# Nanobody substitutions against a Lautropia dentalis monooxygenase

The target was the antibiotic biosynthesis monooxygenase of Lautropia dentalis.

Target sequence: MENPALAGDRTMAPGHGRYHNAFFPPPHSGASMSKPVHLFVTLQAKPGQMEALQQAIAGLVAGSRQEAGCVSYNAAYADDGITAYIVEHWKDQAAVDFHNKTPHFIEGVKKLQEHSSNLQIHNVHWLD

Starting nanobody, numbered sequentially along the chain: EVQLVESGGGLVQAGGSLRLSCVASGIAVSGRLMAWYRQPPGNERDWVATIVDGGTSYADSVKGRFTVSRDNAKNTLYLQMNSLEPEDTATYYCWDFYQNIWGQGTLVTVSS

The predicted pose of the binder on its target:
Amino acid sequence: MENPALAGDRTMAPGHGRYHNAFFPPPHSGASMSKPVHLFVTLQAKPGQMEALQQAIAGLVAGSRQEAGCVSYNAAYADDGITAYIVEHWKDQAAVDFHNKTPHFIEGVKKLQEHSSNLQIHNVHWLD
Amino acid sequence: EVQLVESGGGLVQAGGSLRLSCVASGIAVSGRLMAWYRQPPGNERDWVATIVDGGTSYADSVKGRFTVSRDNAKNTLYLQMNSLEPEDTATYYCWDFYQNIWGQGTLVTVSS
Repeated sequence: MENPALAGDRTMAPGHGRYHNAFFPPPHSGASMSKPVHLFVTLQAKPGQMEALQQAIAGLVAGSRQEAGCVSYNAAYADDGITAYIVEHWKDQAAVDFHNKTPHFIEGVKKLQEHSSNLQIHNVHWLD
Repeated sequence: EVQLVESGGGLVQAGGSLRLSCVASGIAVSGRLMAWYRQPPGNERDWVATIVDGGTSYADSVKGRFTVSRDNAKNTLYLQMNSLEPEDTATYYCWDFYQNIWGQGTLVTVSS
């Protein structure tokens, strides 16, 4: 099993999580305080379950794209026949918090967990 | 630094019960999507239970026997495991969705 005792390894460098939160301007300076959220999700289907995983992902894509706070929500499948990716762009954390309470998220994540053997989610910052 | 530390594993007879704990630091457990996974010896890691602000969900193999909960004051996630079966033998991991952080795991062995 190559996965992912990502425990400990996935602790963000001490400054990384703090840079997300700690040093941006204070409220009511007249500048926007919201920050976009980018998520990069990787999944591997359990044996024989790629079709079910794809259906779960399709439901998440369709529901998530209807949310006002969703800038983009895209899925891709690797050539190996078992790996999938979801790339998410949310306007800000409030958009993510809303998303996490929707029926399509709750039902979709359950199905992702049921049908995948290696679900990983990364909060990322894209290079220009 | 965000850390998750599991405890409460051990050896138990079939039909017995255990309660696992996952103490978080660097994040508050309140309101977050968090889950328990398990890895049986020689097998892949498999989903057990999820807690999210909107409720809880369970893999079919543990439904009715296991309960996930959290204590926000202690910043701790729990897995109450009842009616344990030998097939529940595994290392159990706590997982935080947004940080993609796993604990070190706690071994549960259920003997017949």

All structures and binding outcomes here were predicted by a computer model of the interface, and none was measured.

## Design 1: L33I+T50A

In the starting nanobody, the first parent, L33 in CDR1 rested against target F105, and T50 in CDR2 hydrogen-bonded to target Q113. Computed binding went down sharply, so the pair was dropped. No reliable pose emerged. Alanine cannot supply threonine's hydroxyl, but either substitution could have been responsible.

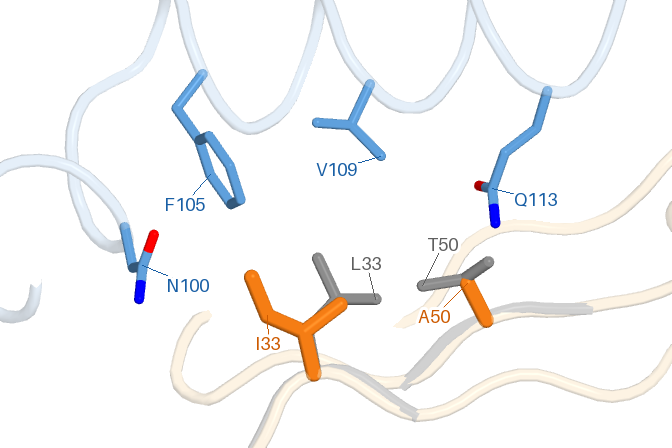
L33I+T50A on the parent's pose, with old side chains in gray, new ones in orange and target N100, F105, V109 and Q113 in blue. Throughout, dashed lines are the polar contacts of just the one model drawn; the text goes by what most predictions agree on, which may be fewer bonds.

## Design 2: T50I

This design altered only T50, the hydrogen-bond partner of target Q113. The result was a large predicted loss, with no dependable pose. Isoleucine keeps threonine's branching but is bulkier and nonpolar, which suggested that the site needed the hydroxyl, a small size, or both.

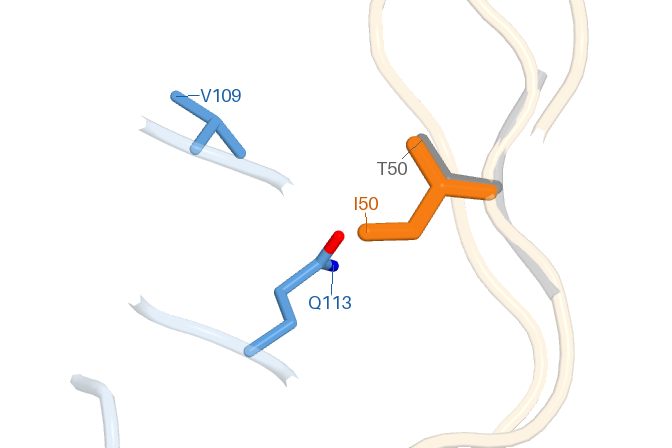
T50I on the parent's pose, with target V109 and Q113.

## Design 3: S57E

S57 in CDR2 lay against K110 on a target helix. Glutamate was predicted to diminish binding and was not kept. It formed a salt bridge with K110, but the pose shifted, bringing binder L33 onto target V109. The new charge pair may not have repaid the cost of fitting a longer side chain.

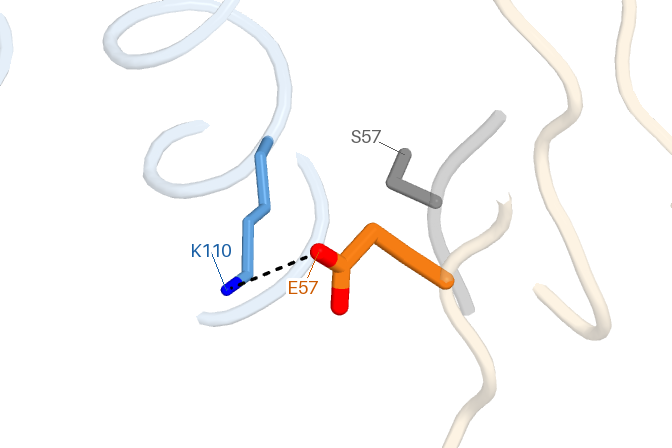
S57E with target K110.

## Design 4: T50D

Aspartate replaced the threonine that hydrogen-bonded to target Q113. Computed binding fell steeply, and the model could not place the nanobody with confidence. Polarity alone seemed insufficient: aspartate is costly to bury and, unlike threonine, normally cannot donate a side-chain hydrogen bond.

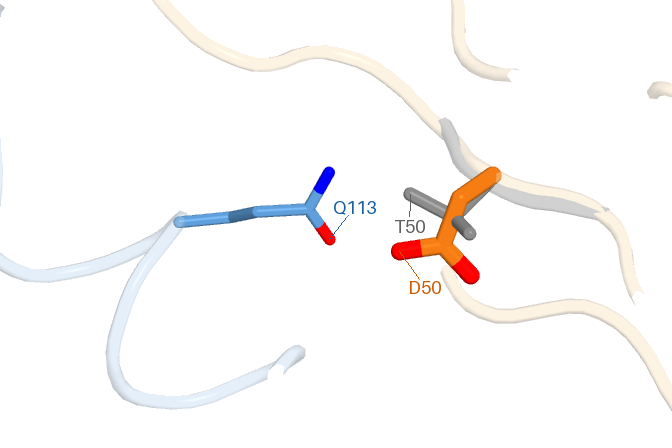
T50D on the parent's pose, with target Q113.

## Design 5: W95F

W95 in CDR3 packed against I121 on a target strand. Phenylalanine brought a large predicted gain, and this design became the parent.

F95 itself made no consistent target contact. The nanobody shifted, its F97 trading target F105 for L119 and its D60 forming a salt bridge with target K110. Binder K63 left that like-charged lysine, while binder D53 lost its salt bridge to target K101. The smaller ring probably let the surfaces settle together more comfortably.

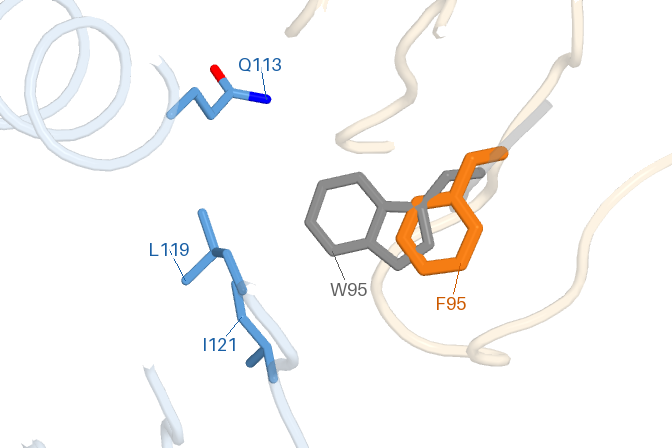
W95F with target Q113, L119 and I121.

## Design 6: D53H

In the parent, D53 of CDR2 touched target K101. With histidine there, computed binding went down, so aspartate stayed. H53 still touched K101, and binder N100 gained a hydrogen bond to target H122. Removing a negative charge beside the lysine was a plausible cause.

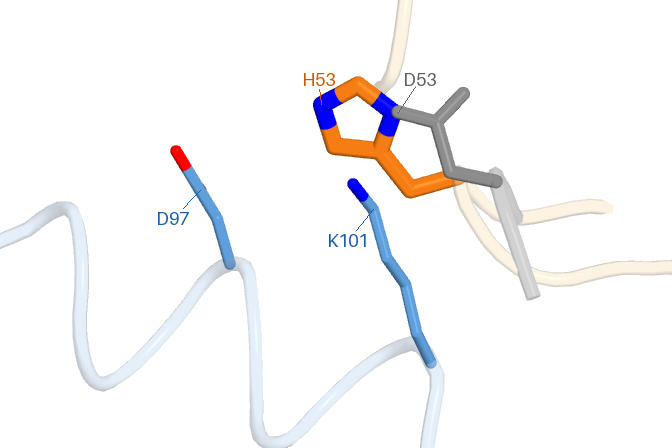
D53H with target D97 and K101.

## Design 7: S57R+F97W

Binder S57 contacted target K110, while F97 in CDR3 sat against target L119 and I121. Together the substitutions were predicted to diminish binding greatly, and no credible pose was found. Arginine could have repelled K110, or tryptophan could have crowded the strand, but this design could not separate the two.

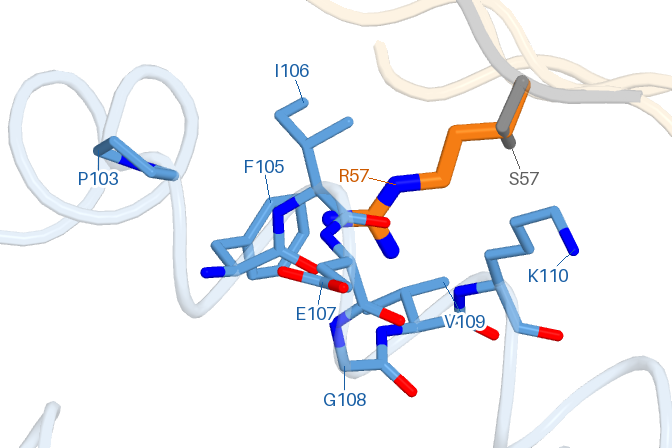
S57R from S57R+F97W on the parent's pose, with target residues including I106, V109 and K110.

## Design 8: V52I

V52 in CDR2 nestled against target N100 and F105. Lengthening it gave a predicted loss, and valine was retained. I52 touched target F105 and I106, and binder D53 regained its salt bridge, but binder L33 lost contact with F105. The added carbon may have displaced its neighbor from an already filled patch.

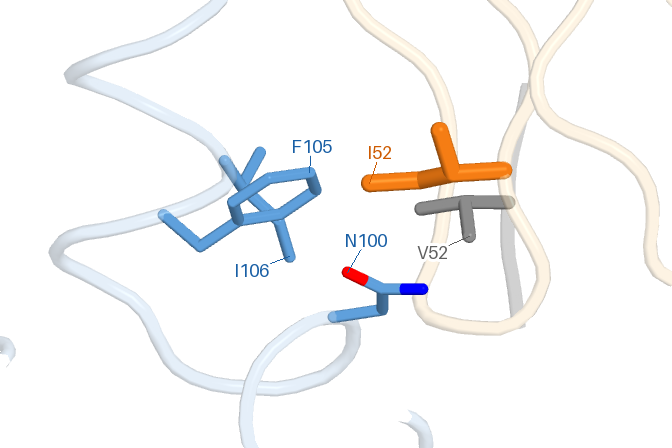
V52I with target N100, F105 and I106.

## Design 9: S57R

Here arginine alone replaced the serine beside target K110. Computed binding dropped heavily, again without a trustworthy pose, so this substitution was enough to account for design 7. Charge repulsion probably contributed, though the earlier result with glutamate suggested that length was also a problem.

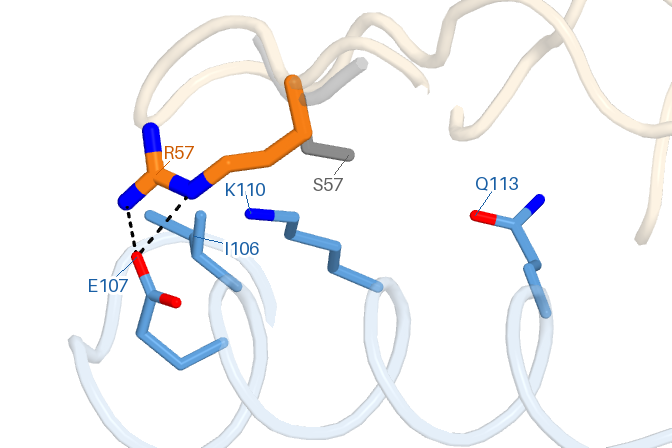
S57R with target I106, E107, K110 and Q113.

## Design 10: L33I

The CDR1 leucine against target F105 was exchanged for its isomer. This was predicted to diminish binding, and the parent stood. I33 still reached F105, but binder V52 lost target N100. Branching closer to the backbone may have disturbed their shared packing. The milder loss hinted that T50A had contributed to design 1, although the parents differed.

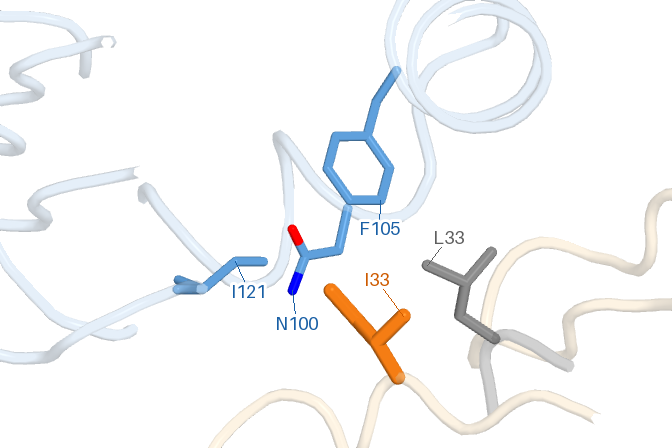
L33I with target N100, F105 and I121.

## Design 11: N100H

The binder's N100, in CDR3, hydrogen-bonded to the backbone of target I121. Histidine lowered computed binding and was discarded. It preserved that bond and added packing against target Q120, I121 and H122, so the contacts did not explain the loss.

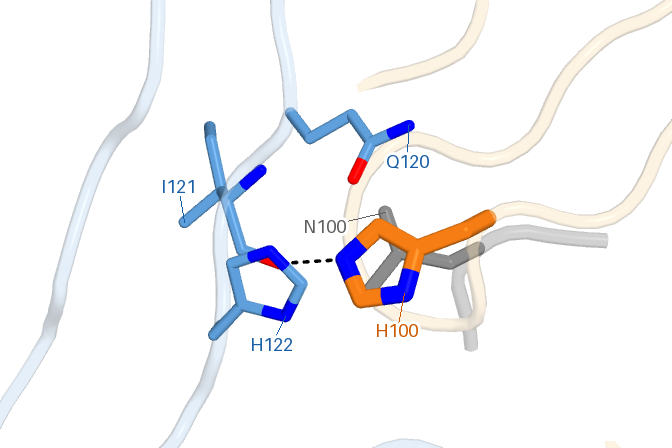
Binder N100H with target Q120, I121 and H122.

## Design 12: L33F+N100H

Binder L33 touched target F105, and binder N100 bonded to the target I121 backbone. Replacing both produced a predicted loss. F33 spread across target F105, V109 and I121, while H100 touched only Q120. Among other changes, binder W47 lost its hydrogen bond to target Q113. Broader hydrophobic contact thus failed to rescue N100H, perhaps because it disturbed polar contacts.

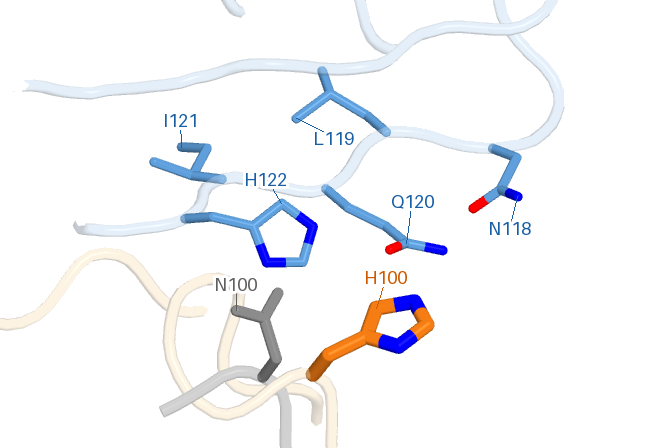
N100H from L33F+N100H, with target N118 through H122.

## Design 13: N100F

Phenylalanine took the place of binder N100, the partner of the target I121 backbone. Computed binding went far down, and the pose became uncertain. A nonpolar ring cannot make that side-chain hydrogen bond, but histidine had kept it and still lost ground, so bulk may also have mattered.

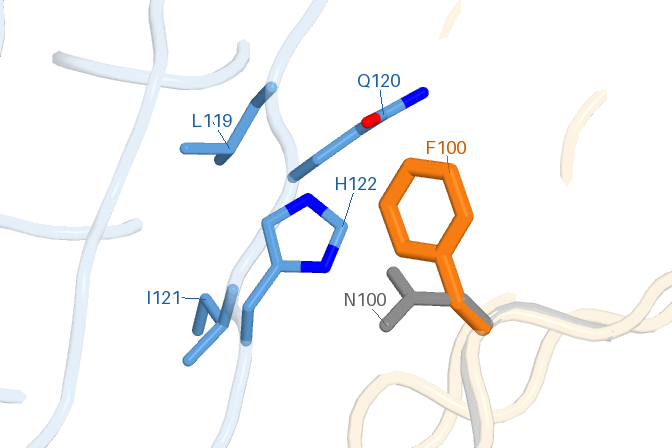
Binder N100F on the parent's pose, with target L119 through H122.

## Design 14: Y58S

Y58 in CDR2 only grazed target K110 and E114. Serine left computed binding essentially unchanged and was not adopted. Its backbone hydrogen-bonded to K110, and binder N100 gained a bond to target H122. The tyrosine ring apparently contributed little, and the new bonds brought no net benefit.

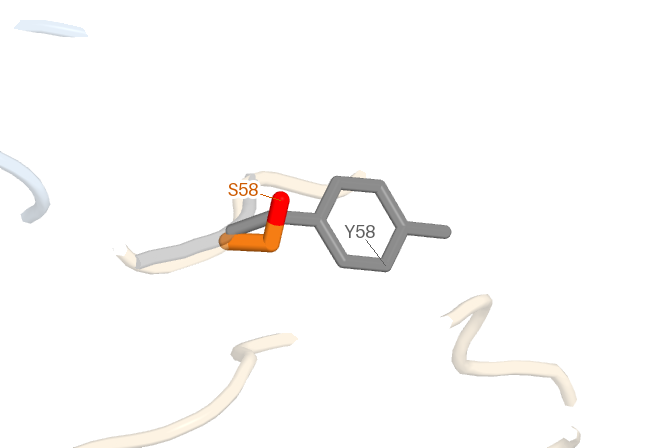
Y58S, with no target residue close enough to be drawn.

## Design 15: G55Q+S57T

In CDR2, G55 scarcely reached target I106, and S57 leaned on target K110. The pair was predicted to boost binding and joined W95F in the new parent.

Q55 packed against I106, T57 kept the K110 contact, and binder Y98 packed and hydrogen-bonded with target N100. Binder D60 lost its salt bridge, and binder N100 its bond to the target backbone. Fuller coverage of the helix may have outweighed those losses, though neither substitution could be credited alone.

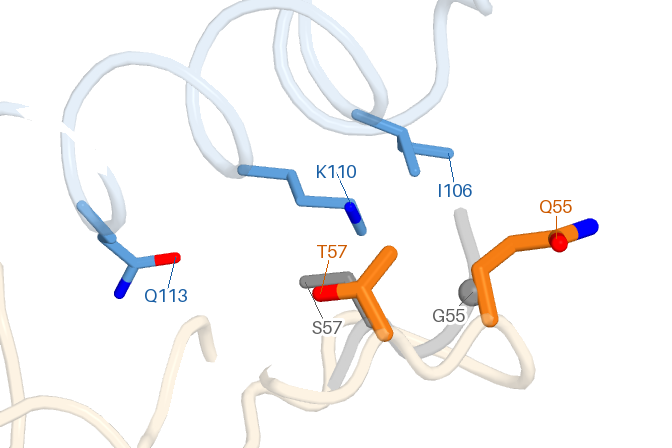
G55Q+S57T with target I106, K110 and Q113.

## Design 16: F97L

F97 in CDR3 covered target L119 and I121. Computed binding went up with leucine, which was carried into the next parent. L97 touched only I121, and the pose shifted so that binder N100 met target Q120. Binder Y37 lost its hydrogen bond to target Q113, and binder D53 its packing on target K101. As at position 95, a smaller hydrophobic residue may have eased the fit.

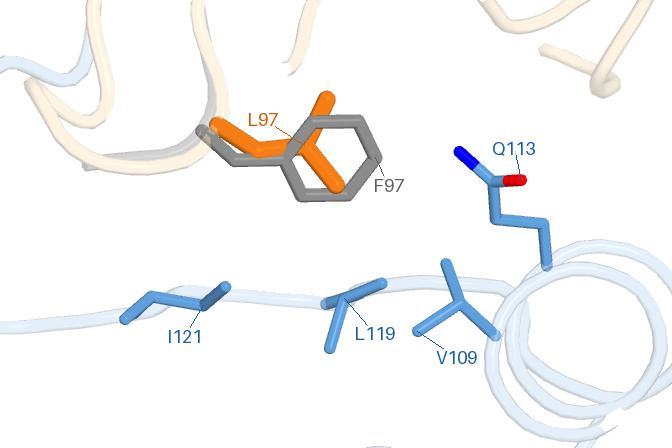
F97L with the old binder laid onto the new pose, showing target V109, Q113, L119 and I121.

## Design 17: L97P

Proline replaced the leucine resting on target I121. A large predicted loss followed, and leucine stayed. P97 still packed on I121 and added a backbone-to-backbone hydrogen bond with it. However, the pose moved, with binder V52 meeting target F105 and binder Y98 losing its packing on target N100. Proline's rigid ring may have forced CDR3 into a less suitable shape.

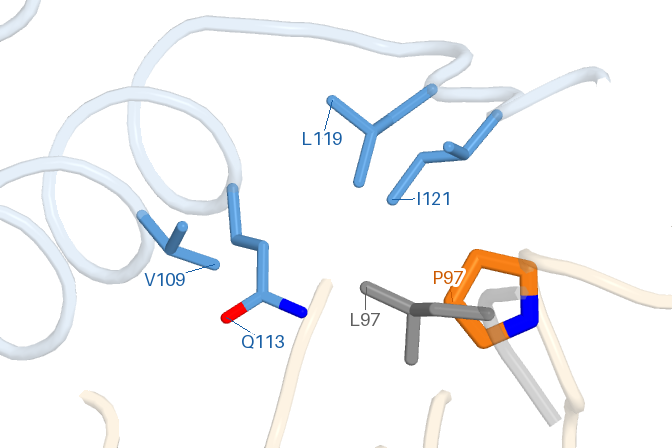
L97P with target V109, Q113, L119 and I121.

## Design 18: Q55G+N100F

Binder Q55 lay on target I106, and binder N100 on target Q120. Computed binding declined, and neither substitution was kept. G55 barely reached I106, F100 maintained the Q120 contact, and binder D53 exchanged its salt bridge with target K101 for simple packing. Thinner helix coverage or the bulky ring could each have been the cause.

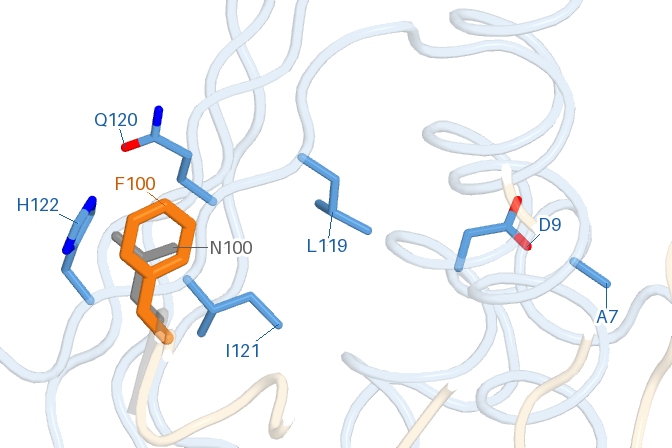
N100F from Q55G+N100F, with target A7, D9 and L119 through H122.

## Design 19: L33F+N100D

The parent's L33 contacted target F105, and its N100 contacted target Q120. This combination was predicted to diminish binding severely and yielded no convincing pose. Crowding at position 33 or an unpaired charge at 100 might have been responsible, but neither substitution was tested alone.

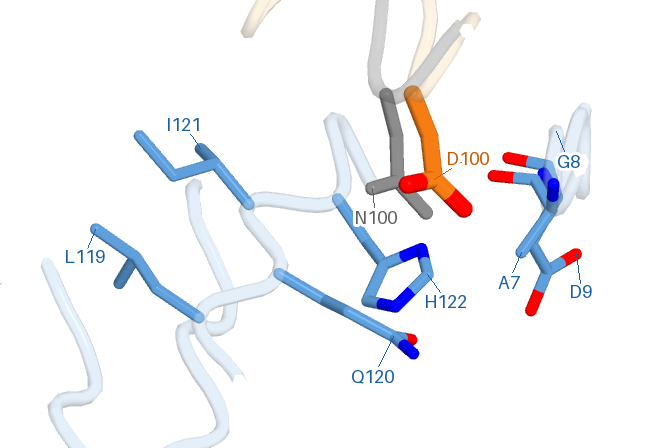
N100D from L33F+N100D on the parent's pose, with target A7, G8, D9 and L119 through H122.

## What the predictions favored for this target

The best was design 16, carrying G55Q+S57T+W95F+F97L, with a confidently modelled interface and a large predicted gain over the start.

Final sequence: EVQLVESGGGLVQAGGSLRLSCVASGIAVSGRLMAWYRQPPGNERDWVATIVDGQTTYADSVKGRFTVSRDNAKNTLYLQMNSLEPEDTATYYCFDLYQNIWGQGTLVTVSS

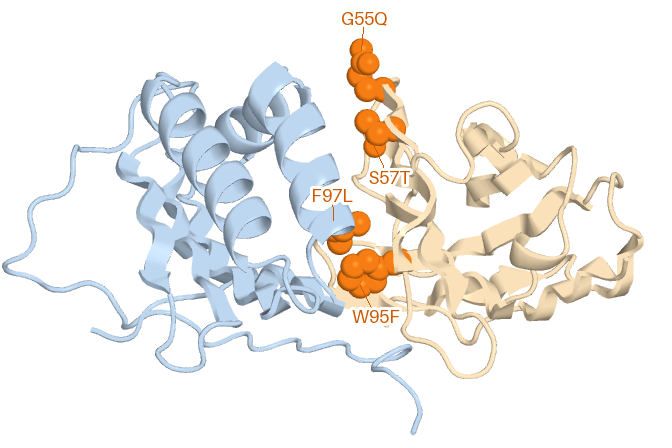
The whole final complex, with the target in pale blue, the binder in pale orange and side chains that differ from the start as orange spheres.

Along the target's helical face, the predictions favored binder L33 against F105, valine at 52, and the pairing of Q55 on I106 with a small, neutral T57 on K110. Binder T50 supplied a hydroxyl for target Q113, and every design replacing it suffered a large predicted loss. Framework W47 also bonded to Q113 while packing on K110 and E114. The binder's acidic D53 and D46 paired with target K101 and K46, respectively, although W47 and D46 were never varied.

Toward the target's strand, the model preferred moderate hydrophobic bulk: phenylalanine at 95 and leucine at 97, the latter on I121. Binder Y98 bridged target N100 and I121, and the binder's small, neutral N100, beside target Q120, outperformed every design that replaced it.

The predictions argued against long charged residues at 57, proline at 97, rings at 100, and isoleucine at 33 or 52. Extra contacts often accompanied predicted losses, whereas the largest predicted gain came from a smaller side chain that made no steady contact with the target.